Biochemist: What makes this site awkward is that it wants two things at once. Aspartates alternate with greasy side chains along one strand, and more acids sit on a nearby helix. A binder needs positive charge for the acids and hydrophobic surface for the rest, packed closely together. The target is the outer-membrane lipoprotein LolB from Nevskiaceae, from a family that receives lipoproteins and inserts them into the outer membrane. The binder is a nanobody, and residues are numbered sequentially along each chain.

Target sequence: MKSRLIMTMAALTLLGGCAGMVRKNEPKTAEDHWDVRSEQLQKIDRFLMQARGSYGRLVPVKTDLRWQQNADGSFDLRVAGPFGIGATTITGTPDNVQVRSRGNTYQSNNPEQWIQDKMGWTLPLAGLRFWILGMPSPHSDADIDLDREGRVLTLEQDGWTLNYTEYQKAGSHQLPRKFDVSNSDVKLKIVVDSWNDLP

Starting nanobody: QVQLVESGGGLVQAGDSLRLSCAASGRYTIFSEMGWFRQAPGKERERVASIKFLLGTTDYADSVKGRFTISRDNAKRTLYLQMNTLKPEDTAVYYCAARRLKKPWYWGQGTQVTVSS

Folding the sequences together gives this model.
Amino acid sequence: MKSRLIMTMAALTLLGGCAGMVRKNEPKTAEDHWDVRSEQLQKIDRFLMQARGSYGRLVPVKTDLRWQQNADGSFDLRVAGPFGIGATTITGTPDNVQVRSRGNTYQSNNPEQWIQDKMGWTLPLAGLRFWILGMPSPHSDADIDLDREGRVLTLEQDGWTLNYTEYQKAGSHQLPRKFDVSNSDVKLKIVVDSWNDLP
Amino acid sequence: QVQLVESGGGLVQAGDSLRLSCAASGRYTIFSEMGWFRQAPGKERERVASIKFLLGTTDYADSVKGRFTISRDNAKRTLYLQMNTLKPEDTAVYYCAARRLKKPWYWGQGTQVTVSS
């Protein structure tokens, strides 16, 4: 088996690519980069995200966020004010969650509506699971603008607008560091401090 | 913004094939939907084929089903329309189109396709 022949062909491409090969081939487009990137992002089925956020438009409320995503689709989301004050934990699946707040435990099979009704938060959980990774949710159409490296700069989906202002290295991935999520009523600003437990 | 430029039109005989190309340039936008429309003289512009970006679903006018195929090549930023078994009634100006969610279509300048019997 001549595996050196394959590497030699690749090396010749690199050697010829200093001026000649690169000049003859069209550069990889941002869209082509996004094709590769989006396939890699779709494989991320687990993570631990720790972030700081703010919620609101006029007088934003500061929060700490911890999102544990499991490969089976279950999750554990903790939202707390400074120093852990007022911690609320949401655990379960997109279709059925347990909410713990102020020593009480609640169940809901419609978590986004329940959170809106009981807590007054508009929290797009179904979309956020994907948007925090810098990708659209796979369940609806979206509009995406890319940077030259094929990373999402802006995203519109399900009536929400996202702006990704900063990316960071997270294991072998490039994942969001700073972004906002907004609609006509609310704005979430998120700064991700760490990404862990990535596959 | 994004510019759309069609090419590949021309004069052909009935039964022939053509491949139309639509090159995008400018901003690196992934539109929610792209497509091909056509307008024959004296008629209204009609959708021929379209493709939704994330869902991958395609839609074709009944008059072209089984003959025409829409496809996309992101490495070249190009949308294609493969037109097989062309008929004289396929004669029209063909337009590439793209749109963002809930926005009007954004059009190219068009390319003429003429199919003689």
């Amino acid at each position: 088996m001549k595996s050196r022949l394959i590497m030699t062909m690749a090396a010749l491409t690199l050697l010829g690519g200093c001026a000649g090969m690169v000049r003859k081939n069209e550069p990889k487009t941002a869209e082509d980069h996004w094709d590769v990137r989006s396939e890699q992002l779709q494989k991320i089925d687990r993570f631990l995200m720790q972030a700081r956020g703010s919620y609101g438009r006029l007088v934003p409320v500061k929060t700490d966020l911890r999102w544990q995503q499991n490969a089976d689709g279950s999750f554990d989301l903790r939202v707390a004010g400074p120093f852990g004050i007022g911690a609320t934990t949401i655990t379960g699946t997109p279709d059925n969650v347990q909410v713990r707040s102020r020593g009480n435990t609640y169940q809901s099979n419609n978590p986004e509506q329940w959170i809106q009704d009981k807590m007054g938060w508009t929290l797009p959980l179904a979309g956020l699971r994907f948007w925090i990774l810098g990708m659209p949710s796979p369940h609806s159409d979206a509009d995406i603008d890319l940077d030259r490296e094929g990373r999402v700069l802006t995203l519109e989906q399900d009536g929400w607008t996202l702006n990704y202002t900063e990316y960071q290295k997270a294991g072998s991935h490039q994942l969001p560091r700073k972004f906002d999520v907004s609609n006509s009523d609310v704005k979430l600003k998120i700064v991700v401090d760490s990404w862990n437990d990535l596959p | 913004q994004v510019q759309l430029v069609e090419s590949g039109g021309g004069l052909v005989q009935a039964g022939d094939s053509l491949r139309l190309s639509c090159a995008a340039s400018g901003r690196y936008t992934i539109f929610s939907e792209m497509g091909w429309f056509r307008q024959a003289p004296g008629k209204e512009r009609e959708r021929v084929a379209s493709i939704k970006f994330l869902l991958g679903t395609t839609d074709y006018a009944d008059s072209v089903k089984g003959r025409f195929t829409i496809s996309r090549d992101n490495a070249k930023r190009t949308l294609y329309l493969q037109m097989n078994t062309l008929k004289p009634e396929d004669t029209a100006v063909y337009y590439c189109a793209a749109r963002r969610l809930k926005k009007p279509w954004y059009w190219g300048q068009g390319t003429q396709v003429t199919v003689s019997s």

Structural biologist: Every structure and every outcome here comes from computation, not measurement, so whether any of these designs really binds is unknown. In the starting model, the binder's R27 and R100 form salt bridges with the target's D145, K52 with D141, and R77 with E31. Between these charges, Y28 and I30 in CDR1 pack on the target's L146 and I144, and their backbones hydrogen-bond to the same two residues.

Biochemist: Start with a swap of one positive charge for another, K52R. K52 sits in CDR2 and forms a salt bridge with the target's D141. What does arginine do?

Structural biologist: Predicted binding is unchanged, so the starting design remains the reference. R52 forms the same salt bridge with D141, probably because either side chain supplies the positive charge this aspartate attracts.

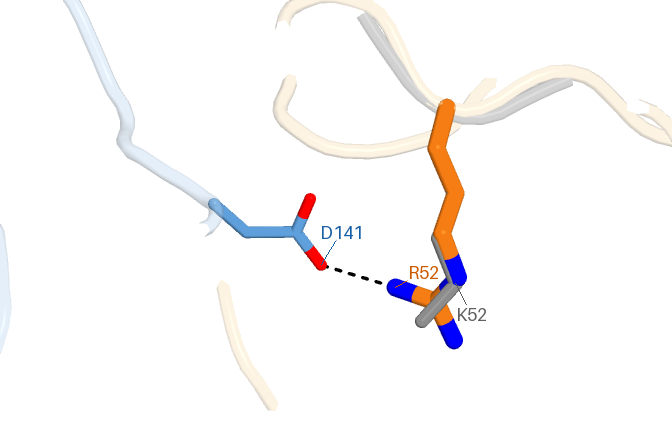
Close-up of K52R beside the target's D141, with the old side chain in gray, the new one in orange and the target in blue. In every panel, a dashed line is a polar contact in that particular model; the text follows the consensus of the predictions, so the two can differ.

Biochemist: Next is a CDR1 double mutant, F31V+S32Q. F31 only grazes the target's A142 and D143, while the backbone of S32 hydrogen-bonds to D143.

Structural biologist: It ranks far worse, and the reference stays. The model finds no arrangement it can trust, so there are no new contacts to read. Nor can the loss be assigned to either edit, since they come together.

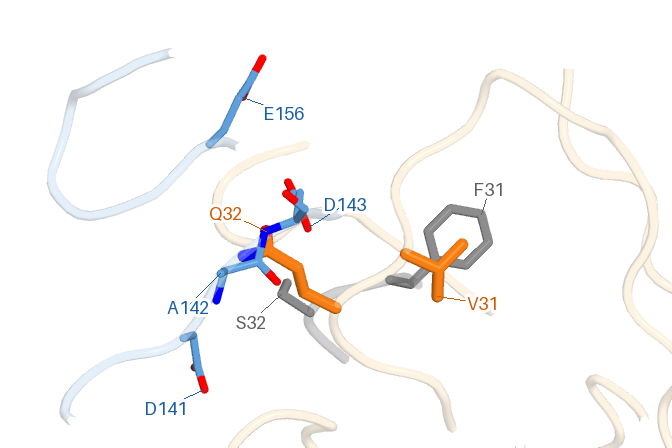
Close-up of F31V+S32Q laid onto the earlier design's pose, with the target's D141, A142, D143 and E156.

Biochemist: What about S32E+L101N? S32 makes that same backbone hydrogen bond to D143. L101, in CDR3, packs on the target's D141, A142 and D143, and its backbone also bonds to D143.

Structural biologist: A large predicted loss, so nothing is carried forward. Again the modelled interface is too uncertain to interpret. One plausible reason is that glutamate brings negative charge towards an aspartate, but asparagine also removes a greasy side chain, and the pair can't be separated.

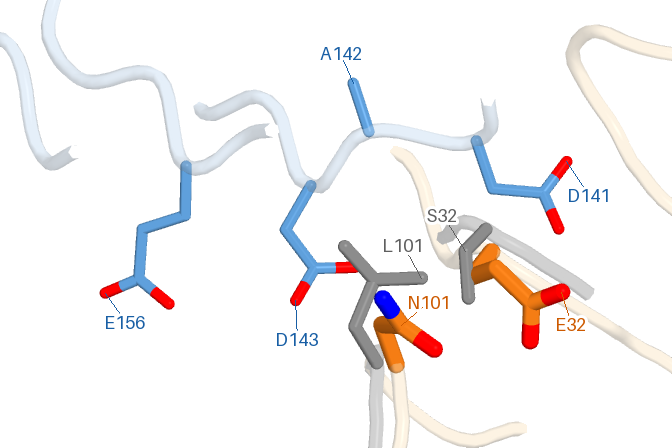
Close-up of S32E+L101N, with the target's D141, A142, D143 and E156.

Biochemist: Now Y28V, on its own. In the reference, Y28 packs on the target's A30, L146 and R148, hydrogen-bonds to R148, and pairs backbone to backbone with L146.

Structural biologist: This edit is predicted to impair binding severely, and the reference holds. V28 still packs on L146 but loses A30 and R148, and the whole pose shifts. R77 picks up salt bridges with the target's D32 and D35, while S32 loses its bond to D143 and N74 its bond to T29. Valine is probably too small to cover what the tyrosine ring covers, A30 included.

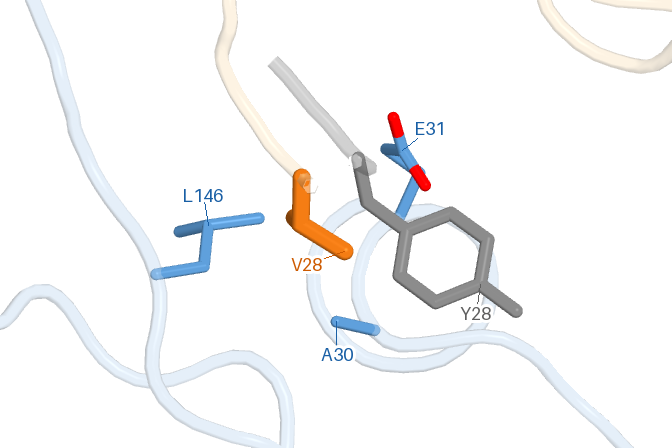
Close-up of Y28V, with the old binder laid onto the new pose and the target's A30, E31 and L146.

Biochemist: The next mutant pairs T29S in CDR1 with L54Y in CDR2. T29 hydrogen-bonds to the target's D145, and L54 packs on P136 and A142.

Structural biologist: Predicted binding is greatly reduced, and the reference is kept. No dependable pose emerges. Serine keeps a hydroxyl, whereas tyrosine is much bulkier than leucine, so the bulk may be the problem, but this mutant alone can't show it.

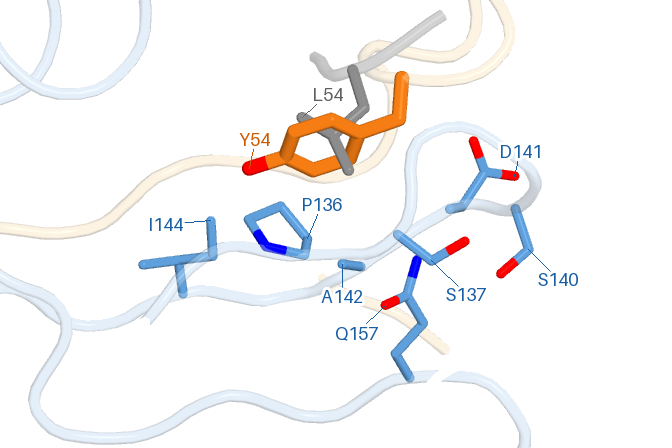
Close-up of L54Y, with the target's P136, S137, S140, D141, A142, I144 and Q157.

Biochemist: Then test position 29 by itself with T29Y, which puts a large aromatic where a small residue bonds to D145.

Structural biologist: T29Y ranks worse, so threonine stays. Y29 packs on D145 but no longer hydrogen-bonds to it. Nearby, the S32 bond to D143 disappears, as do N74's bond to the target's T29 and its packing on E31. The likely reason is size: a bulky ring seems to disturb its neighbours.

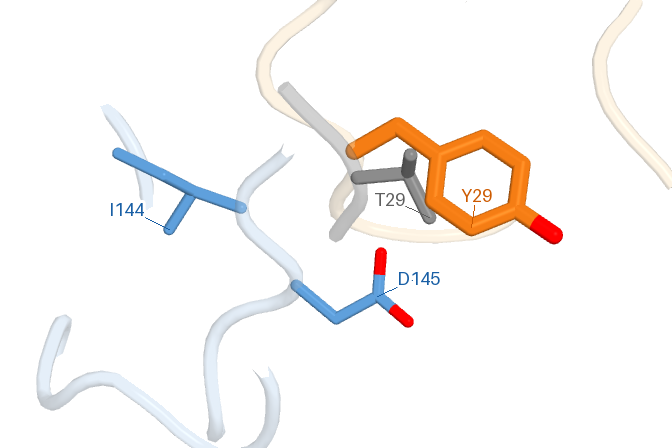
Close-up of T29Y, with the target's I144 and D145.

Biochemist: Back to Y28, this time with Y28W. The tyrosine packs on A30, L146 and R148 and bonds to R148. Can a larger aromatic do the same job?

Structural biologist: It is predicted to impair binding, and by a wide margin; Y28 remains. W28 keeps the backbone pairing with L146 and the packing on R148, but its side chain no longer packs on A30 or L146. F53 gains contact with the target's W34, which evidently doesn't compensate. Tryptophan's extra bulk probably fits this spot poorly.

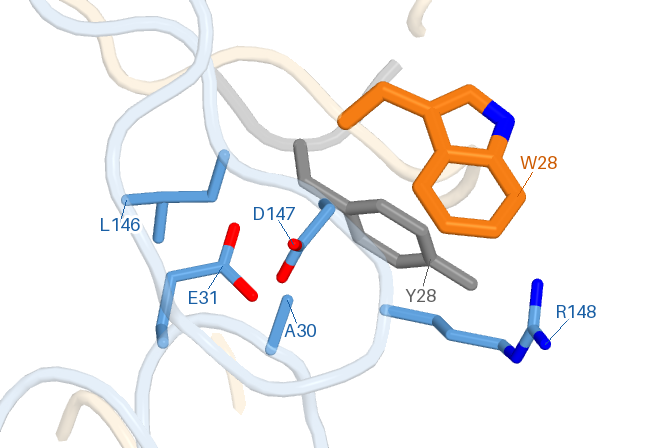
Close-up of Y28W, with the target's A30, E31, L146, D147 and R148.

Biochemist: I30K next. I30, in CDR1, packs on the target's E31, I144 and L146, and its backbone pairs with I144. With an acid so close, might lysine find a partner?

Structural biologist: The computed result is a large loss, and isoleucine is retained. The model offers no reliable pose, so no salt bridge can be claimed. The likely reason is that a charged side chain is a poor match for the greasy I144 and L146.

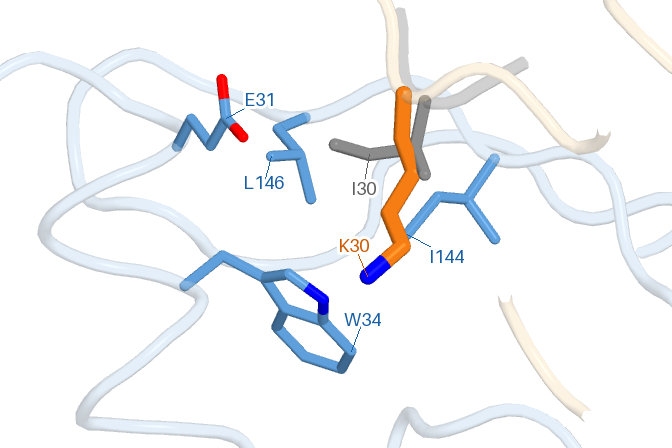
Close-up of I30K, with the target's E31, W34, I144 and L146.

Biochemist: Consider Y28F+F31Y, which removes a hydroxyl at one position and adds one at another. Y28 has the contacts we've described, and F31 only grazes A142 and D143.

Structural biologist: The double mutant ranks worse, and neither edit is adopted. F28 still packs on A30 and R148 and adds D147, but it loses the hydrogen bond to R148 and the packing on L146. Y31 has no lasting contact with the target. N74 also drops its contacts with the target's T29, E31 and D35. Losing those polar contacts may contribute, though the two edits can't be told apart.

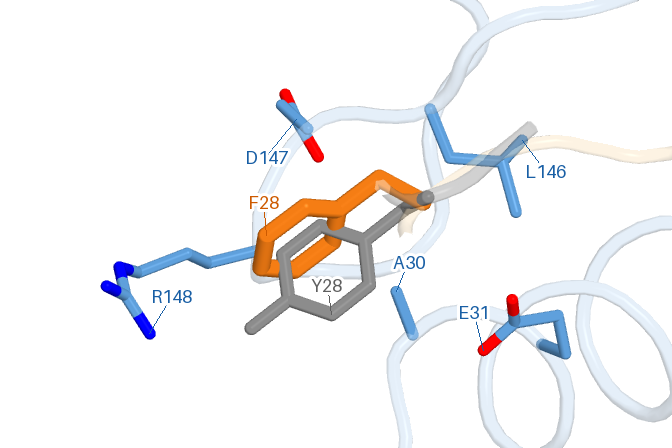
Close-up of Y28F, with the target's A30, E31, L146, D147 and R148.

Biochemist: In CDR2, L55 packs on the target's D141. What happens with L55Y?

Structural biologist: There is a predicted loss, so L55 stays. Y55 turns to P138, packing on it and hydrogen-bonding to its backbone, while the contact with D141 goes and N74 stops packing on D35. The contacts don't really explain the ranking, since something is gained as well as lost.

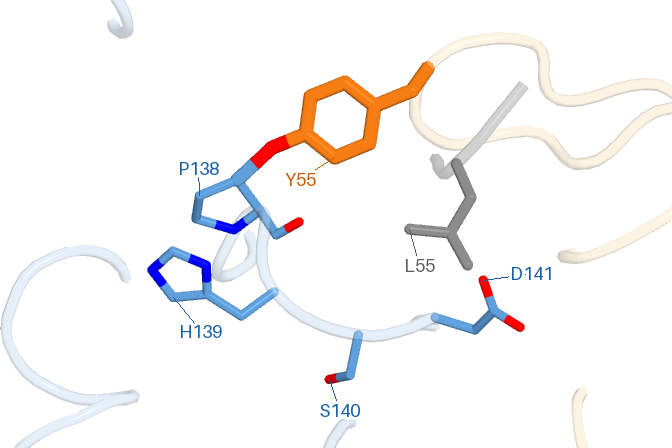
Close-up of L55Y, with the target's P138, H139, S140 and D141.

Biochemist: Its neighbour is next, with F53Y. F53 makes only slight contact with the target's W34 and I144.

Structural biologist: Predicted binding is unchanged, and the reference stays as it was. Y53 forms a hydrogen bond to W34, and S32 gains a side-chain hydrogen bond to D143. These new polar contacts bring no predicted benefit, perhaps because they lie at a spot that contributes little.

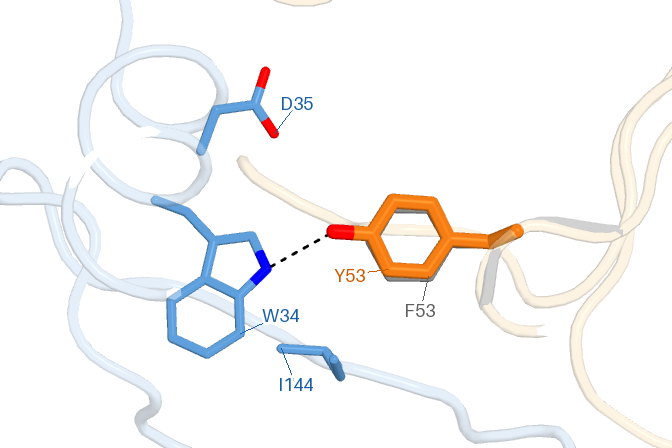
Close-up of F53Y, with the target's W34, D35 and I144.

Biochemist: Now F31I+L54I, isoleucine at two positions. F31 barely meets A142 and D143, and L54 packs on P136 and A142.

Structural biologist: This mutant ranks far worse, and both old residues remain. Its pose can't be trusted, so the contacts offer no explanation. Both new side chains are still greasy, so a loss of hydrophobic character doesn't account for the result, and neither edit can be singled out.

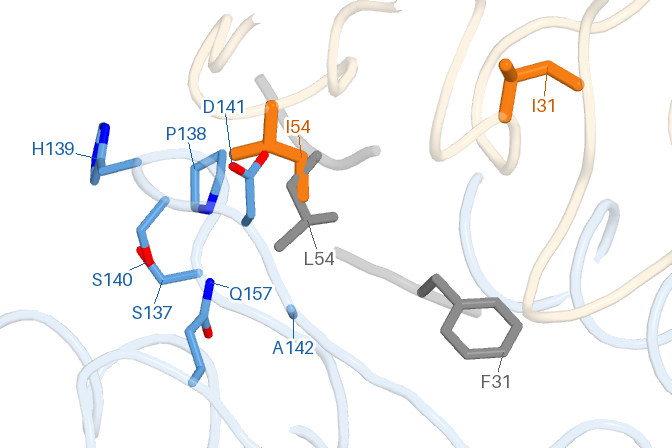
Close-up of F31I+L54I, with the target's S137, P138, H139, S140, D141, A142 and Q157.

Biochemist: K52R returns, now joined by R100Y. K52 holds D141 by a salt bridge. R100, in CDR3, packs on the target's D143 and forms a salt bridge with D145.

Structural biologist: The pair brings a large predicted loss, so K52 and R100 are both kept. The interface can't be modelled with confidence. K52R alone left the ranking unchanged in this same reference, so suspicion falls on R100Y, or on the combination. Tyrosine has no positive charge to offer two aspartates.

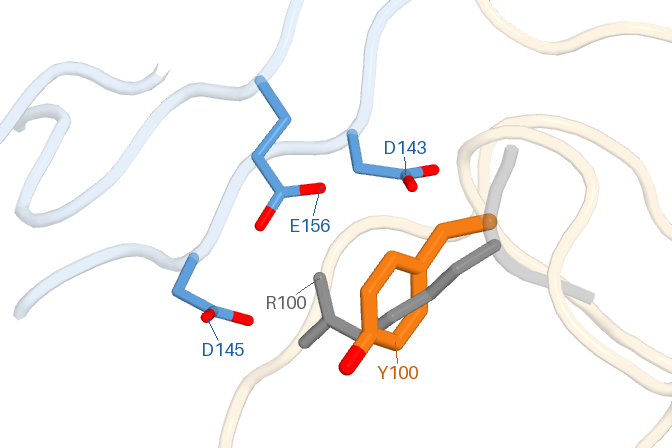
Close-up of R100Y laid onto the earlier design's pose, with the target's D143, D145 and E156.

Biochemist: Then F31P+E33A, both in CDR1. F31 only skims A142 and D143, and E33 has no stable contact with the target.

Structural biologist: Predicted binding is improved, and both edits are carried into a new reference. P31 touches the target as lightly as phenylalanine did, and A33 still makes no contact. What appears is a hydrogen bond from the backbone of the binder's T29 to the target's E31. Removing a negative charge near so many acids may help, but the edits aren't separated, so neither earns the credit.

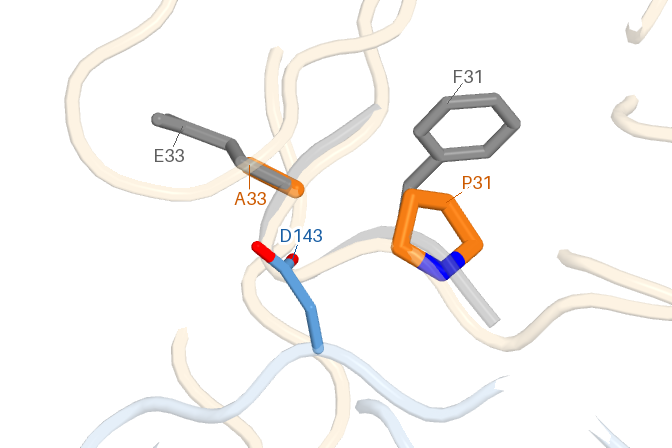
Close-up of F31P+E33A, with the old binder laid onto the new pose and the target's D143.

Biochemist: With that reference, K52R alone comes up again. K52 still forms its salt bridge with D141.

Structural biologist: This time the mutant ranks better, so R52 joins F31P and E33A in the reference. The salt bridge to D141 is kept, while L55 no longer packs on that aspartate. The contacts don't explain the gain. The same edit made no difference in the starting design, so its predicted value seems to depend on the surrounding sequence.

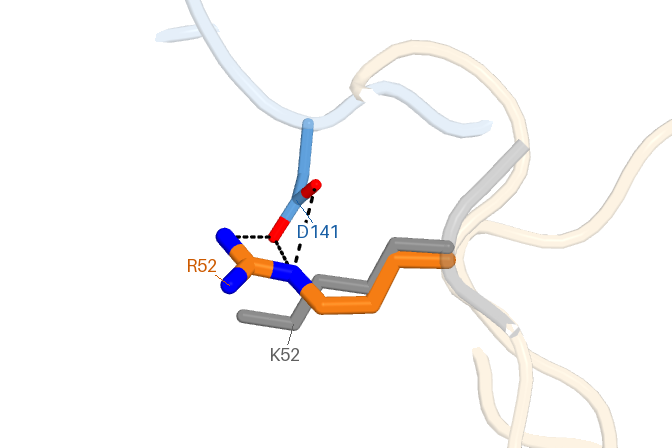
Close-up of K52R in the updated reference, with the target's D141.

Biochemist: L54I also gets a test by itself. In the current reference, L54 packs only on the target's P136.

Structural biologist: There is a predicted gain, and I54 is carried forward with the three earlier edits. I54 packs on P136, P138, S140, D141 and A142. The side chain of T29 now hydrogen-bonds to D145 and to the backbone of I144, and L55 packs on H139. The likely reason is the wider greasy contact, with isoleucine's shape suiting this loop better.

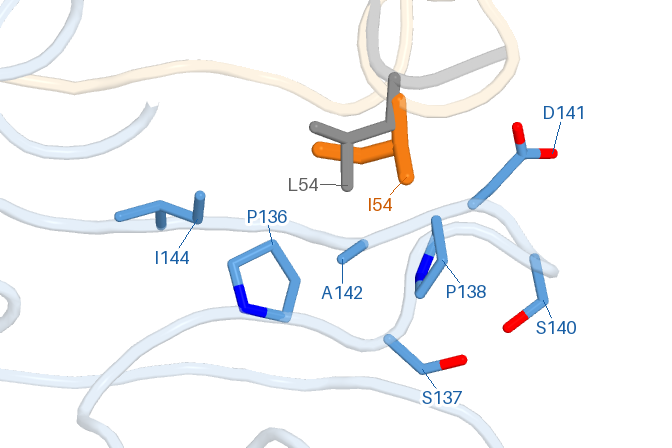
Close-up of L54I, with the target's P136, S137, P138, S140, D141, A142 and I144.

Biochemist: Against that reference, consider Y28N+L101I. Y28 packs on A30, E31, L146 and R148 and pairs with the backbone of L146. L101 packs on D141, A142, D143 and E156, and its backbone bonds to D143.

Structural biologist: The ranking is about the same, so neither edit is adopted. N28 still packs on A30 and L146 and keeps the backbone pairing, but loses E31 and R148. I101 loses only E156. Keeping A30 and L146 may be what lets the smaller N28 pass, although L101I could be masking a cost.

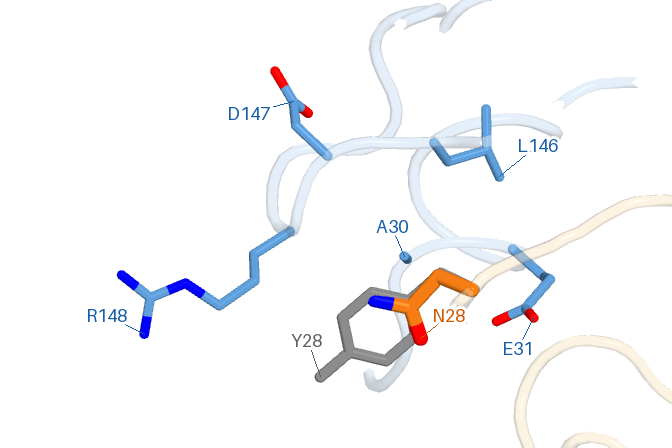
Close-up of Y28N, with the target's A30, E31, L146, D147 and R148.

Biochemist: So which design stands as the overall best?

Structural biologist: The one carrying F31P, E33A, K52R and L54I. It ranks far better than the starting design, and its interface is modelled with confidence.

Final nanobody: QVQLVESGGGLVQAGDSLRLSCAASGRYTIPSAMGWFRQAPGKERERVASIRFILGTTDYADSVKGRFTISRDNAKRTLYLQMNTLKPEDTAVYYCAARRLKKPWYWGQGTQVTVSS

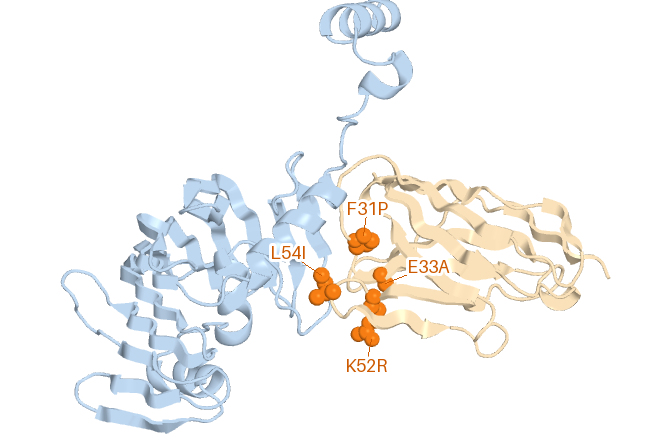
The whole final complex, with the target in pale blue, the binder in pale orange and the side chains that differ from the start as orange spheres.

Biochemist: What, then, does this target want from a binder?

Structural biologist: The predictions favor positive charge facing the acids. That means arginine at 100 for D143 and D145, and lysine or arginine at 52 for D141, with arginine ahead only in the later reference. R27 and R77 also form salt bridges, with D145 and E31, but neither was ever varied.

Between the charges, position 30 favors a greasy side chain against I144, and lysine there is predicted to be costly. Position 54 favors isoleucine against P136, P138 and A142, at least once F31P, E33A and K52R are in place. Position 101 suits an aliphatic residue, with leucine and isoleucine both plausible.

Biochemist: And the positions where size matters?

Structural biologist: Position 29 favors a small residue with a hydroxyl, and position 55 favors leucine over tyrosine. At 28, tyrosine is the safest choice: valine and tryptophan, which both lose A30, rank far worse, while asparagine is tolerated only alongside L101I. Serine at 32 is best left alone, though glutamine and glutamate were seen only in pairs. Proline at 31 is favored only together with E33A. What to avoid is lysine against the greasy strand residues, bulky rings at 29 and 55, and, more tentatively, added negative charge facing the aspartates.